# Nanobody variants against a DUF5615 domain-containing protein

The target, a bacterial DUF5615 domain-containing protein: MKFLIDAQLPRRFCDWLALAGHDALHTLDLPMGNRTTDAEIIEFADGQDRIVVTKDDDFVQSHLVHGQPRRLLLVATGNISNRELEILMNKNLLNITTALDTSHYVEVGREKLVCHG

The starting nanobody, numbered sequentially along its chain: QGQLVESGGGLVQPGGSLRLSCADAGDDLGLYDMAWYRQAPGKERELVARIVRNGPTVYADFVKGRFTISRDNAKSTLYLQMNSLKPEDTAMYYCAREDYDDDDDRETKYWGQGTRVTVSA

Computed backbone of the complex, before any changes:
Amino acid sequence: MKFLIDAQLPRRFCDWLALAGHDALHTLDLPMGNRTTDAEIIEFADGQDRIVVTKDDDFVQSHLVHGQPRRLLLVATGNISNRELEILMNKNLLNITTALDTSHYVEVGREKLVCHG
Amino acid sequence: QGQLVESGGGLVQPGGSLRLSCADAGDDLGLYDMAWYRQAPGKERELVARIVRNGPTVYADFVKGRFTISRDNAKSTLYLQMNSLKPEDTAMYYCAREDYDDDDDRETKYWGQGTRVTVSA
Repeated sequence: MKFLIDAQLPRRFCDWLALAGHDALHTLDLPMGNRTTDAEIIEFADGQDRIVVTKDDDFVQSHLVHGQPRRLLLVATGNISNRELEILMNKNLLNITTALDTSHYVEVGREKLVCHG
Repeated sequence: QGQLVESGGGLVQPGGSLRLSCADAGDDLGLYDMAWYRQAPGKERELVARIVRNGPTVYADFVKGRFTISRDNAKSTLYLQMNSLKPEDTAMYYCAREDYDDDDDRETKYWGQGTRVTVSA
């Protein structure tokens, strides 16, 4: 699967996805880097059929109201360490990608997955 | 001490081609993000292309399919194939090794000395 990771998530998130055989970019990898706007993230992701991965409710609101980004993974864990996030993602990645095959909006929490729509 | 050394710049006519090279004899380039930047006189240095360590390539919008970034890990060499060159591509071109701190994503860039590209009739 193809992903675009929002800047509020660690750049090493892309390494975890790549080791599992996925195509991952971080917002810092884009030409504008940390100046990349939410609209530019959405345009880039939807233009390349990438799933936006974010902790930010603003992307959820845009998805629900405007259908953009078209595909969304919300990380709804609250504050956790990067090690805890890595463990969570490695444990659940197959379930997450399976859910994303059939749902445009998936939420991953500390203890469960939620598929929307 | 590893040193990035660019080569392949020069004077070409519009529509011409150049292949830039960046060598680092001391390091495995596959362990890093690698990028080409350019800087025209009086302008800020801007991204041309990037190879993400475990990911795809990223190009600036102005490239529009004319340039291709690649690397040869066996030779520890980064390349930029530049086709359909325009006068607007005239700049100093820099190779960069880009490292991100695993804990806070703080970026450190290591630059080469640059190679000049001039595109004029």

All structures and outcomes here come from computational predictions, not measurements.

## Round 1: P56Y and V58Y

The P56Y/V58Y variant is predicted to bind far less tightly than the starting design, our reference. There, the binder's CDR2 lays Pro56 against target Asp23 and Leu25, and Val58 against target Leu25 and Pro31. With two tyrosines, the binder has no reliable placement. The rings may be too bulky for this patch, though losing proline's backbone constraint could also matter.

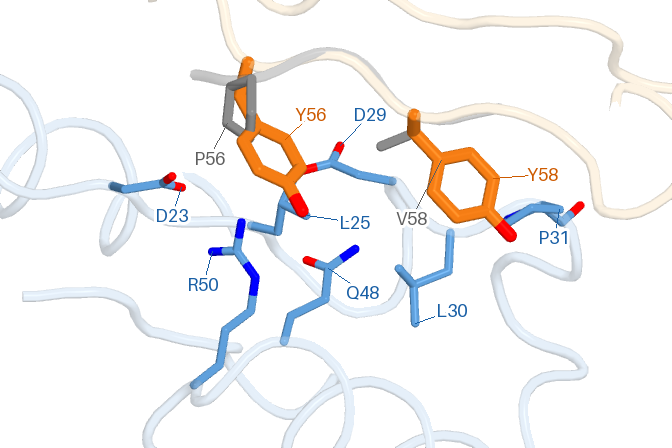
P56Y and V58Y near target Asp23, Leu25 and Pro31, with old side chains gray, new ones orange and target residues blue. Only one of the repeated predictions is pictured each time, with dashes for its possible hydrogen bonds; the text follows the consensus of the predictions, so the two can differ.

## Round 2: R50H and D102Q

In silico, the R50H/D102Q variant's affinity falls far below that of the reference. Binder Arg50, in CDR2, normally rests on target Asp29 and hydrogen-bonds to its backbone, while Asp102, in CDR3, lies against target Arg12 and makes a backbone hydrogen bond with it. The variant's binding mode is uncertain. Histidine may lack the reach of arginine, but the two edits cannot be judged separately.

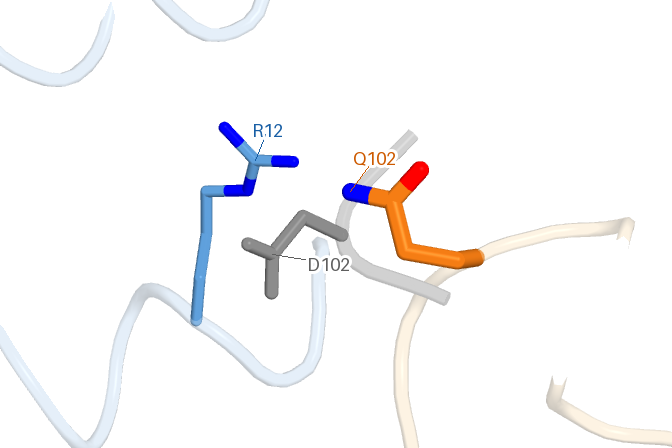
D102Q beside target Arg12.

## Round 3: Y100F and D102G

Applied together, Y100F and D102G are predicted to be highly detrimental to binding. The reference's Tyr100 sits against target Arg11 and Leu28, near the contact between binder Asp102 and target Arg12. No convincing complex emerges for the variant. Since phenylalanine keeps the ring, the cost could lie in the missing hydroxyl, in a CDR3 loop made more flexible by glycine, or in both.

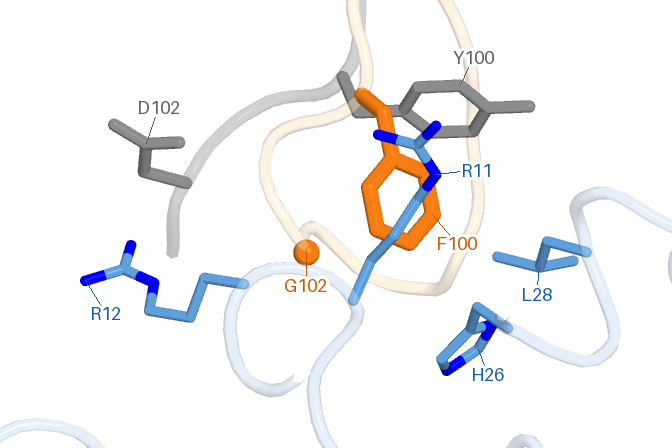
Y100F and D102G with target Arg11, Arg12, His26 and Leu28.

## Round 4: N54S and V58G

With N54S and V58G present, the binder's hold is expected to loosen greatly. In the reference, Asn54 hydrogen-bonds to target Asp15 and Val58 covers target Leu25 and Pro31. Serine is shorter and may miss the carboxylate, while glycine has no side chain to offer that nonpolar surface. Both explanations rest on the old contacts, because the variant cannot be placed with confidence.

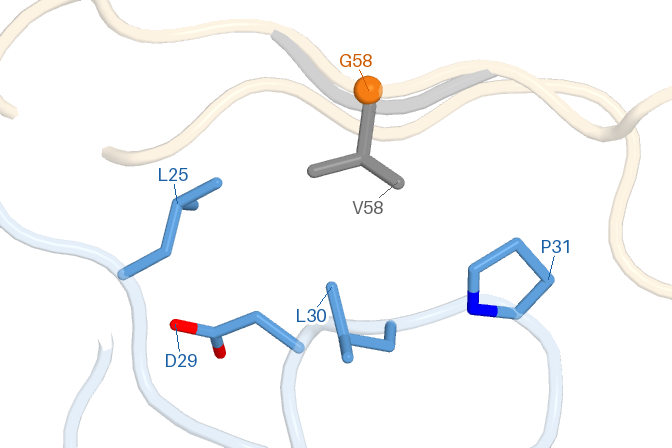
V58G beside target Leu25, Asp29, Leu30 and Pro31.

## Round 5: P56D and Y59V

For this binder, P56D with Y59V severely hinders predicted binding and leaves the complex poorly defined. The reference's Tyr59 only grazes target Pro31, whereas Pro56 is seated on target Asp23 and Leu25. An aspartate in that seat would face both a like charge and a hydrophobic side chain, which seems unfavorable, although Y59V may contribute too.

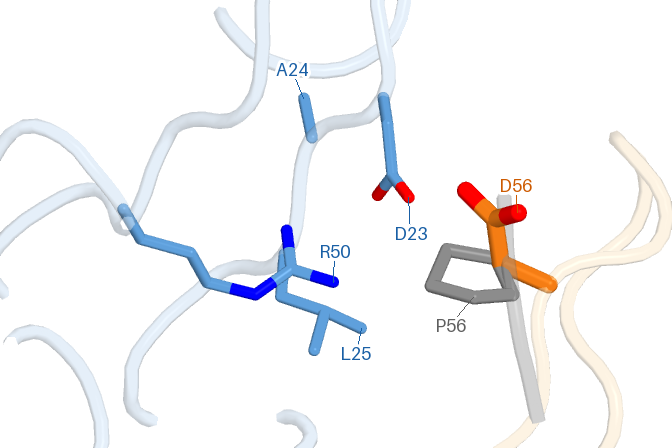
P56D with target Asp23, Ala24, Leu25 and Arg50.

## Round 6: V52Y and D103T

The V52Y/D103T variant should, by prediction, bind much less tightly than the reference. Binder Val52 lies against target Asp29, and binder Asp103 forms a salt bridge with target Arg12. Threonine cannot supply that charge, and tyrosine may crowd a site that accommodates valine. The variant's position on the target is too uncertain to tell these effects apart.

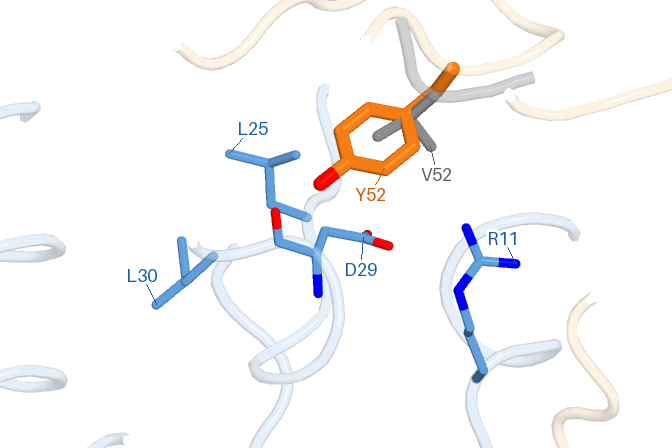
V52Y among target Arg11, Leu25, Asp29 and Leu30.

## Round 7: D33W and V58Y

With D33W and V58Y, computed affinity drops steeply relative to the reference. Asp33, in the binder's CDR1, has mixed surroundings: it pairs with target Arg11 but sits near the like charge of target Asp29. Tryptophan would remove both the salt bridge and the repulsion, and tyrosine again adds bulk at position 58. No dependable pose results, suggesting that the costs outweigh any relief from repulsion.

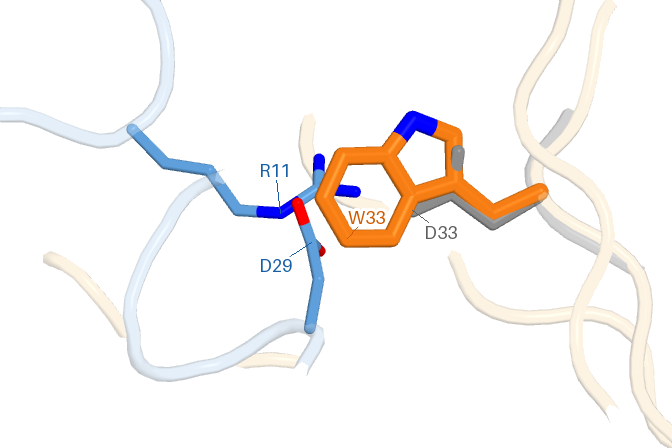
D33W with target Arg11 and Asp29.

## Round 8: R53K and D104T

Applied to this binder, R53K and D104T are predicted to be beneficial for binding, and both pass into the new reference. The contacts do not explain the gain. Binder Arg53 forms a salt bridge with target Asp15, whereas Lys53 has no persistent partner in this model, and neither residue at position 104 has one. Binder Asp102 also loses its backbone hydrogen bond to target Arg12 and now lies near the like charge of target Asp15.

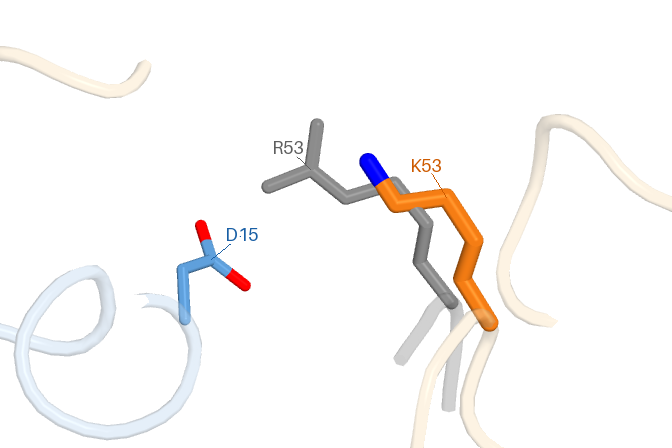
R53K beside target Asp15.

## Round 9: R50H and Y59L

Once R50H and Y59L are added, the binder's modelled hold loosens sharply, and its placement becomes unreliable. Binder Tyr59 has only a glancing contact with target Pro31 to lose, while binder Arg50 has both its packing and its hydrogen bond with target Asp29. Histidine at 50 now fares badly with two different partners, which points toward a need for arginine without proving it.

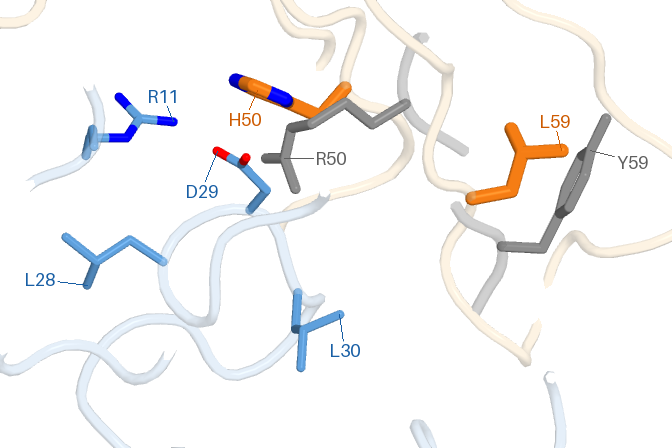
R50H and Y59L with target Arg11, Leu28, Asp29 and Leu30.

## Round 10: P56L and D102W

In the prediction, P56L with D102W greatly hinders binding. Leucine keeps position 56 nonpolar opposite target Asp23 and Leu25, and tryptophan removes the binder's negative charge near target Asp15, yet the variant settles into no clear binding mode. Proline's compact, rigid ring may matter more than hydrophobicity alone, or the large indole may disturb CDR3.

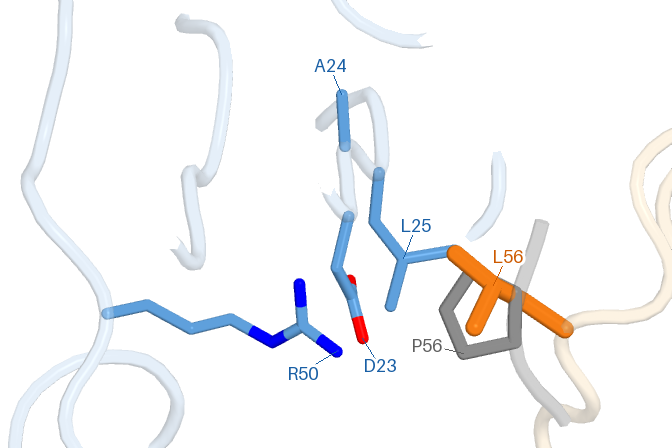
P56L with target Asp23, Ala24, Leu25 and Arg50.

## Round 11: N54Y and P56F

The N54Y/P56F variant is expected to bind far more weakly than the reference. In the current reference, Asn54 rests on target Ala18, and Pro56 still meets target Asp23 and Leu25. The new contacts cannot be assigned reliably, but two aromatic rings so close together in CDR2 could keep the loop from lying against the target.

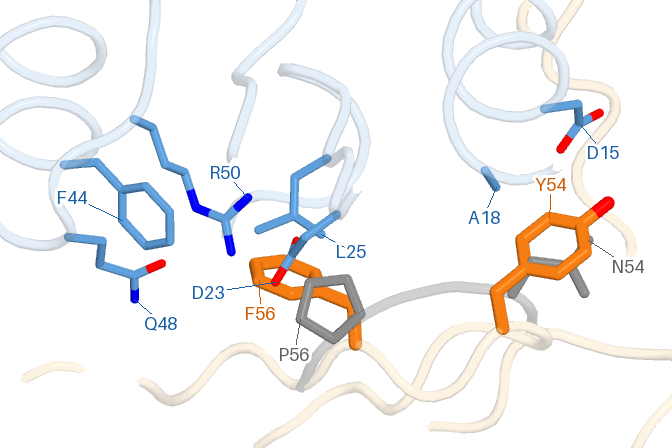
N54Y and P56F near target Asp15, Ala18, Asp23, Leu25 and Phe44.

## Round 12: R50Q and D102K

In silico, the R50Q/D102K variant's affinity declines markedly relative to the reference, with no trustworthy pose. Lysine at binder position 102 could in principle turn repulsion from target Asp15 into attraction. Glutamine, however, is shorter than arginine and uncharged, and may not preserve the hydrogen bond to the backbone of target Asp29. Any benefit from the charge reversal appears to be absent or overwhelmed.

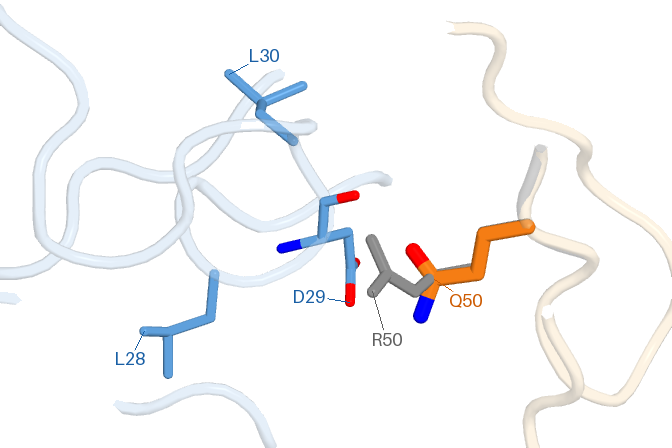
R50Q on the binder beside target Leu28, Asp29 and Leu30.

## Round 13: V52T and N54H

Together, V52T and N54H are predicted to be highly beneficial for binding, and they join R53K and D104T in the reference. Where binder Asn54 rests only on target Ala18, His54 lies against both Ala18 and Asp15 and hydrogen-bonds to the latter. An imidazole plausibly suits this helix face because it combines a flat packing surface with a hydrogen-bond donor.

Binder Thr52 gives up valine's packing on target Asp29 and merely brushes target Arg11, Leu25 and Asp29, while binder Val58 gains contact with target Leu30. The histidine offers the more visible explanation, but neither edit is tested alone.

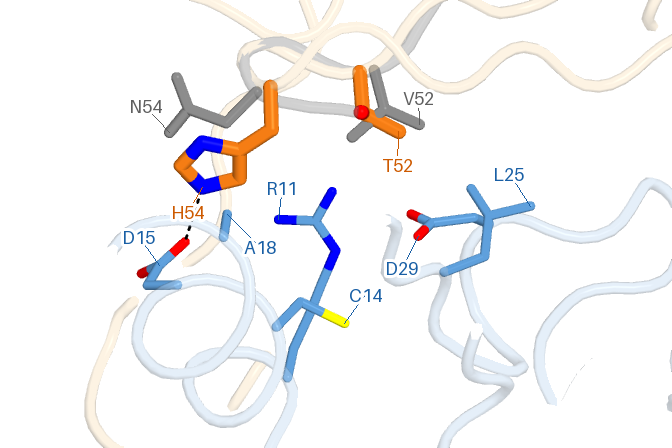
V52T and N54H with target Arg11, Asp15, Ala18, Leu25 and Asp29.

## Round 14: K53N and Y100D

With K53N and Y100D in place, the binder's grip is predicted to weaken drastically. In the updated reference, Lys53 does form a salt bridge with target Asp15, which neutral asparagine cannot reproduce. Aspartate at 100 might complement target Arg11, but it removes the ring that covers that residue and target Leu28. Either loss could account for the variant's lack of a well-defined pose.

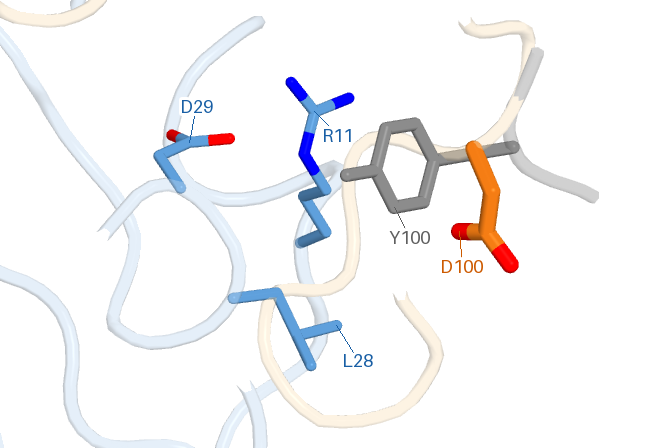
Y100D beside target Arg11, Leu28 and Asp29.

## Round 15: T52D and D105P

For this binder, T52D with D105P strongly hinders modelled binding and leaves the docking geometry in doubt. The reference's Asp105 hydrogen-bonds to the backbone of target Arg11 and nestles against that residue and target Leu28. Proline would forfeit this polar side chain and constrain CDR3. Aspartate at 52, meanwhile, would bring a negative charge close to target Asp29, a likely source of repulsion.

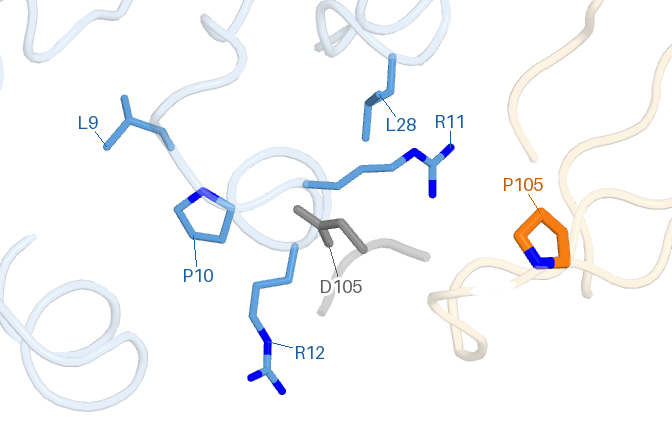
D105P with target Leu9, Pro10, Arg11, Arg12 and Leu28.

## Round 16: K53Y and P56Y

The K53Y/P56Y variant is predicted to bind much less tightly than the reference. Tyrosine at 53 cannot keep the salt bridge to target Asp15, and tyrosine at 56 again puts a large ring where proline meets target Asp23 and Leu25. The variant finds no secure placement, in keeping with the other designs that replace Pro56.

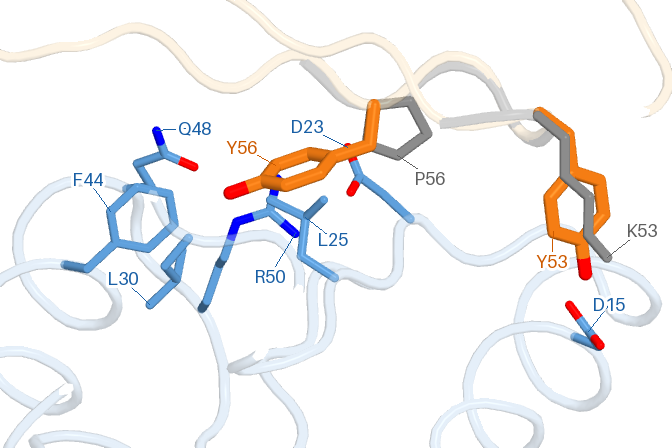
K53Y and P56Y near target Asp15, Asp23, Leu25 and Phe44.

## Round 17: H54R and V58W

The computed affinity of the H54R/V58W variant falls far below that of the reference, and the binder shifts on the target. Arg54 trades histidine's contacts for a salt bridge with target Asp15, a hydrogen bond to the backbone of target Ala24, and packing on target Cys14 and Asp29. Trp58 touches only target Pro31, whereas Val58 also reaches target Leu25, Asp29 and Leu30.

The shift spreads across the interface. Framework Leu47 of the binder leaves target Pro31. Binder Arg50 lets go of target Asp29, hydrogen-bonds to the backbone of target Leu28 instead and approaches the like charge of target Arg11, while binder Thr52 gains a hydrogen bond to target Asp29. The new polar contacts apparently do not repay the lost packing and added repulsion.

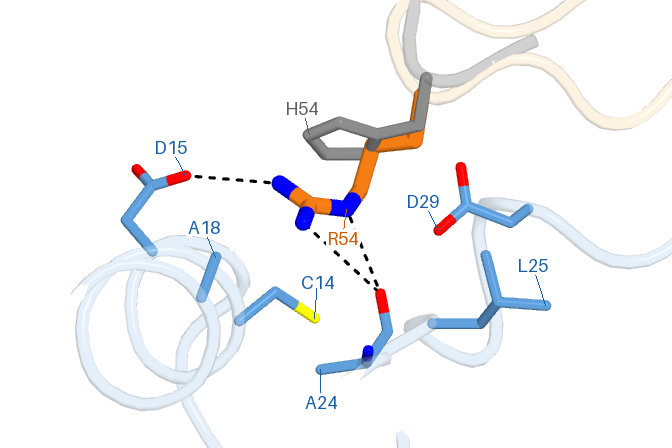
H54R with target Cys14, Asp15, Ala18, Ala24 and Asp29.

## The best design and what the target wants

The best design overall comes from round 13. It carries V52T, R53K, N54H and D104T and is predicted to bind far better than the start.

Its sequence: QGQLVESGGGLVQPGGSLRLSCADAGDDLGLYDMAWYRQAPGKERELVARITKHGPTVYADFVKGRFTISRDNAKSTLYLQMNSLKPEDTAMYYCAREDYDDDTDRETKYWGQGTRVTVSA

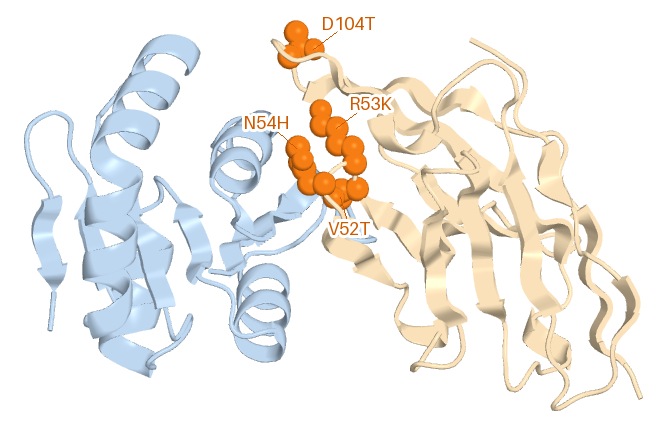
The whole final complex, with the target pale blue, the binder pale orange and side chains that differ from the start as orange spheres.

Because the edits all come in pairs, preferences at single positions are inferences. Around target Arg11 and Arg12, the predictions favor acidic binder residues: Asp33 and Asp103 for salt bridges, and Asp105 for a hydrogen bond to the target backbone. Binder Tyr100 adds an aromatic surface against target Arg11 and Leu28. Opposite target Asp15 and Ala18, they favor a positive charge at binder position 53 and a modestly sized, hydrogen-bonding ring, histidine, at 54.

Along the target stretch from Asp23 to Pro31, the favored binder keeps compact Pro56 and Val58, a small neutral residue at 52, Leu47 against target Pro31, and Arg50 reaching the backbone of target Asp29. The predictions argue against replacing Pro56, putting glycine or a large aromatic at 58, shortening the side chain at 50, or adding acidic residues beside target Asp23 and Asp29. They favor modest changes that leave this close packing and charge pairing intact.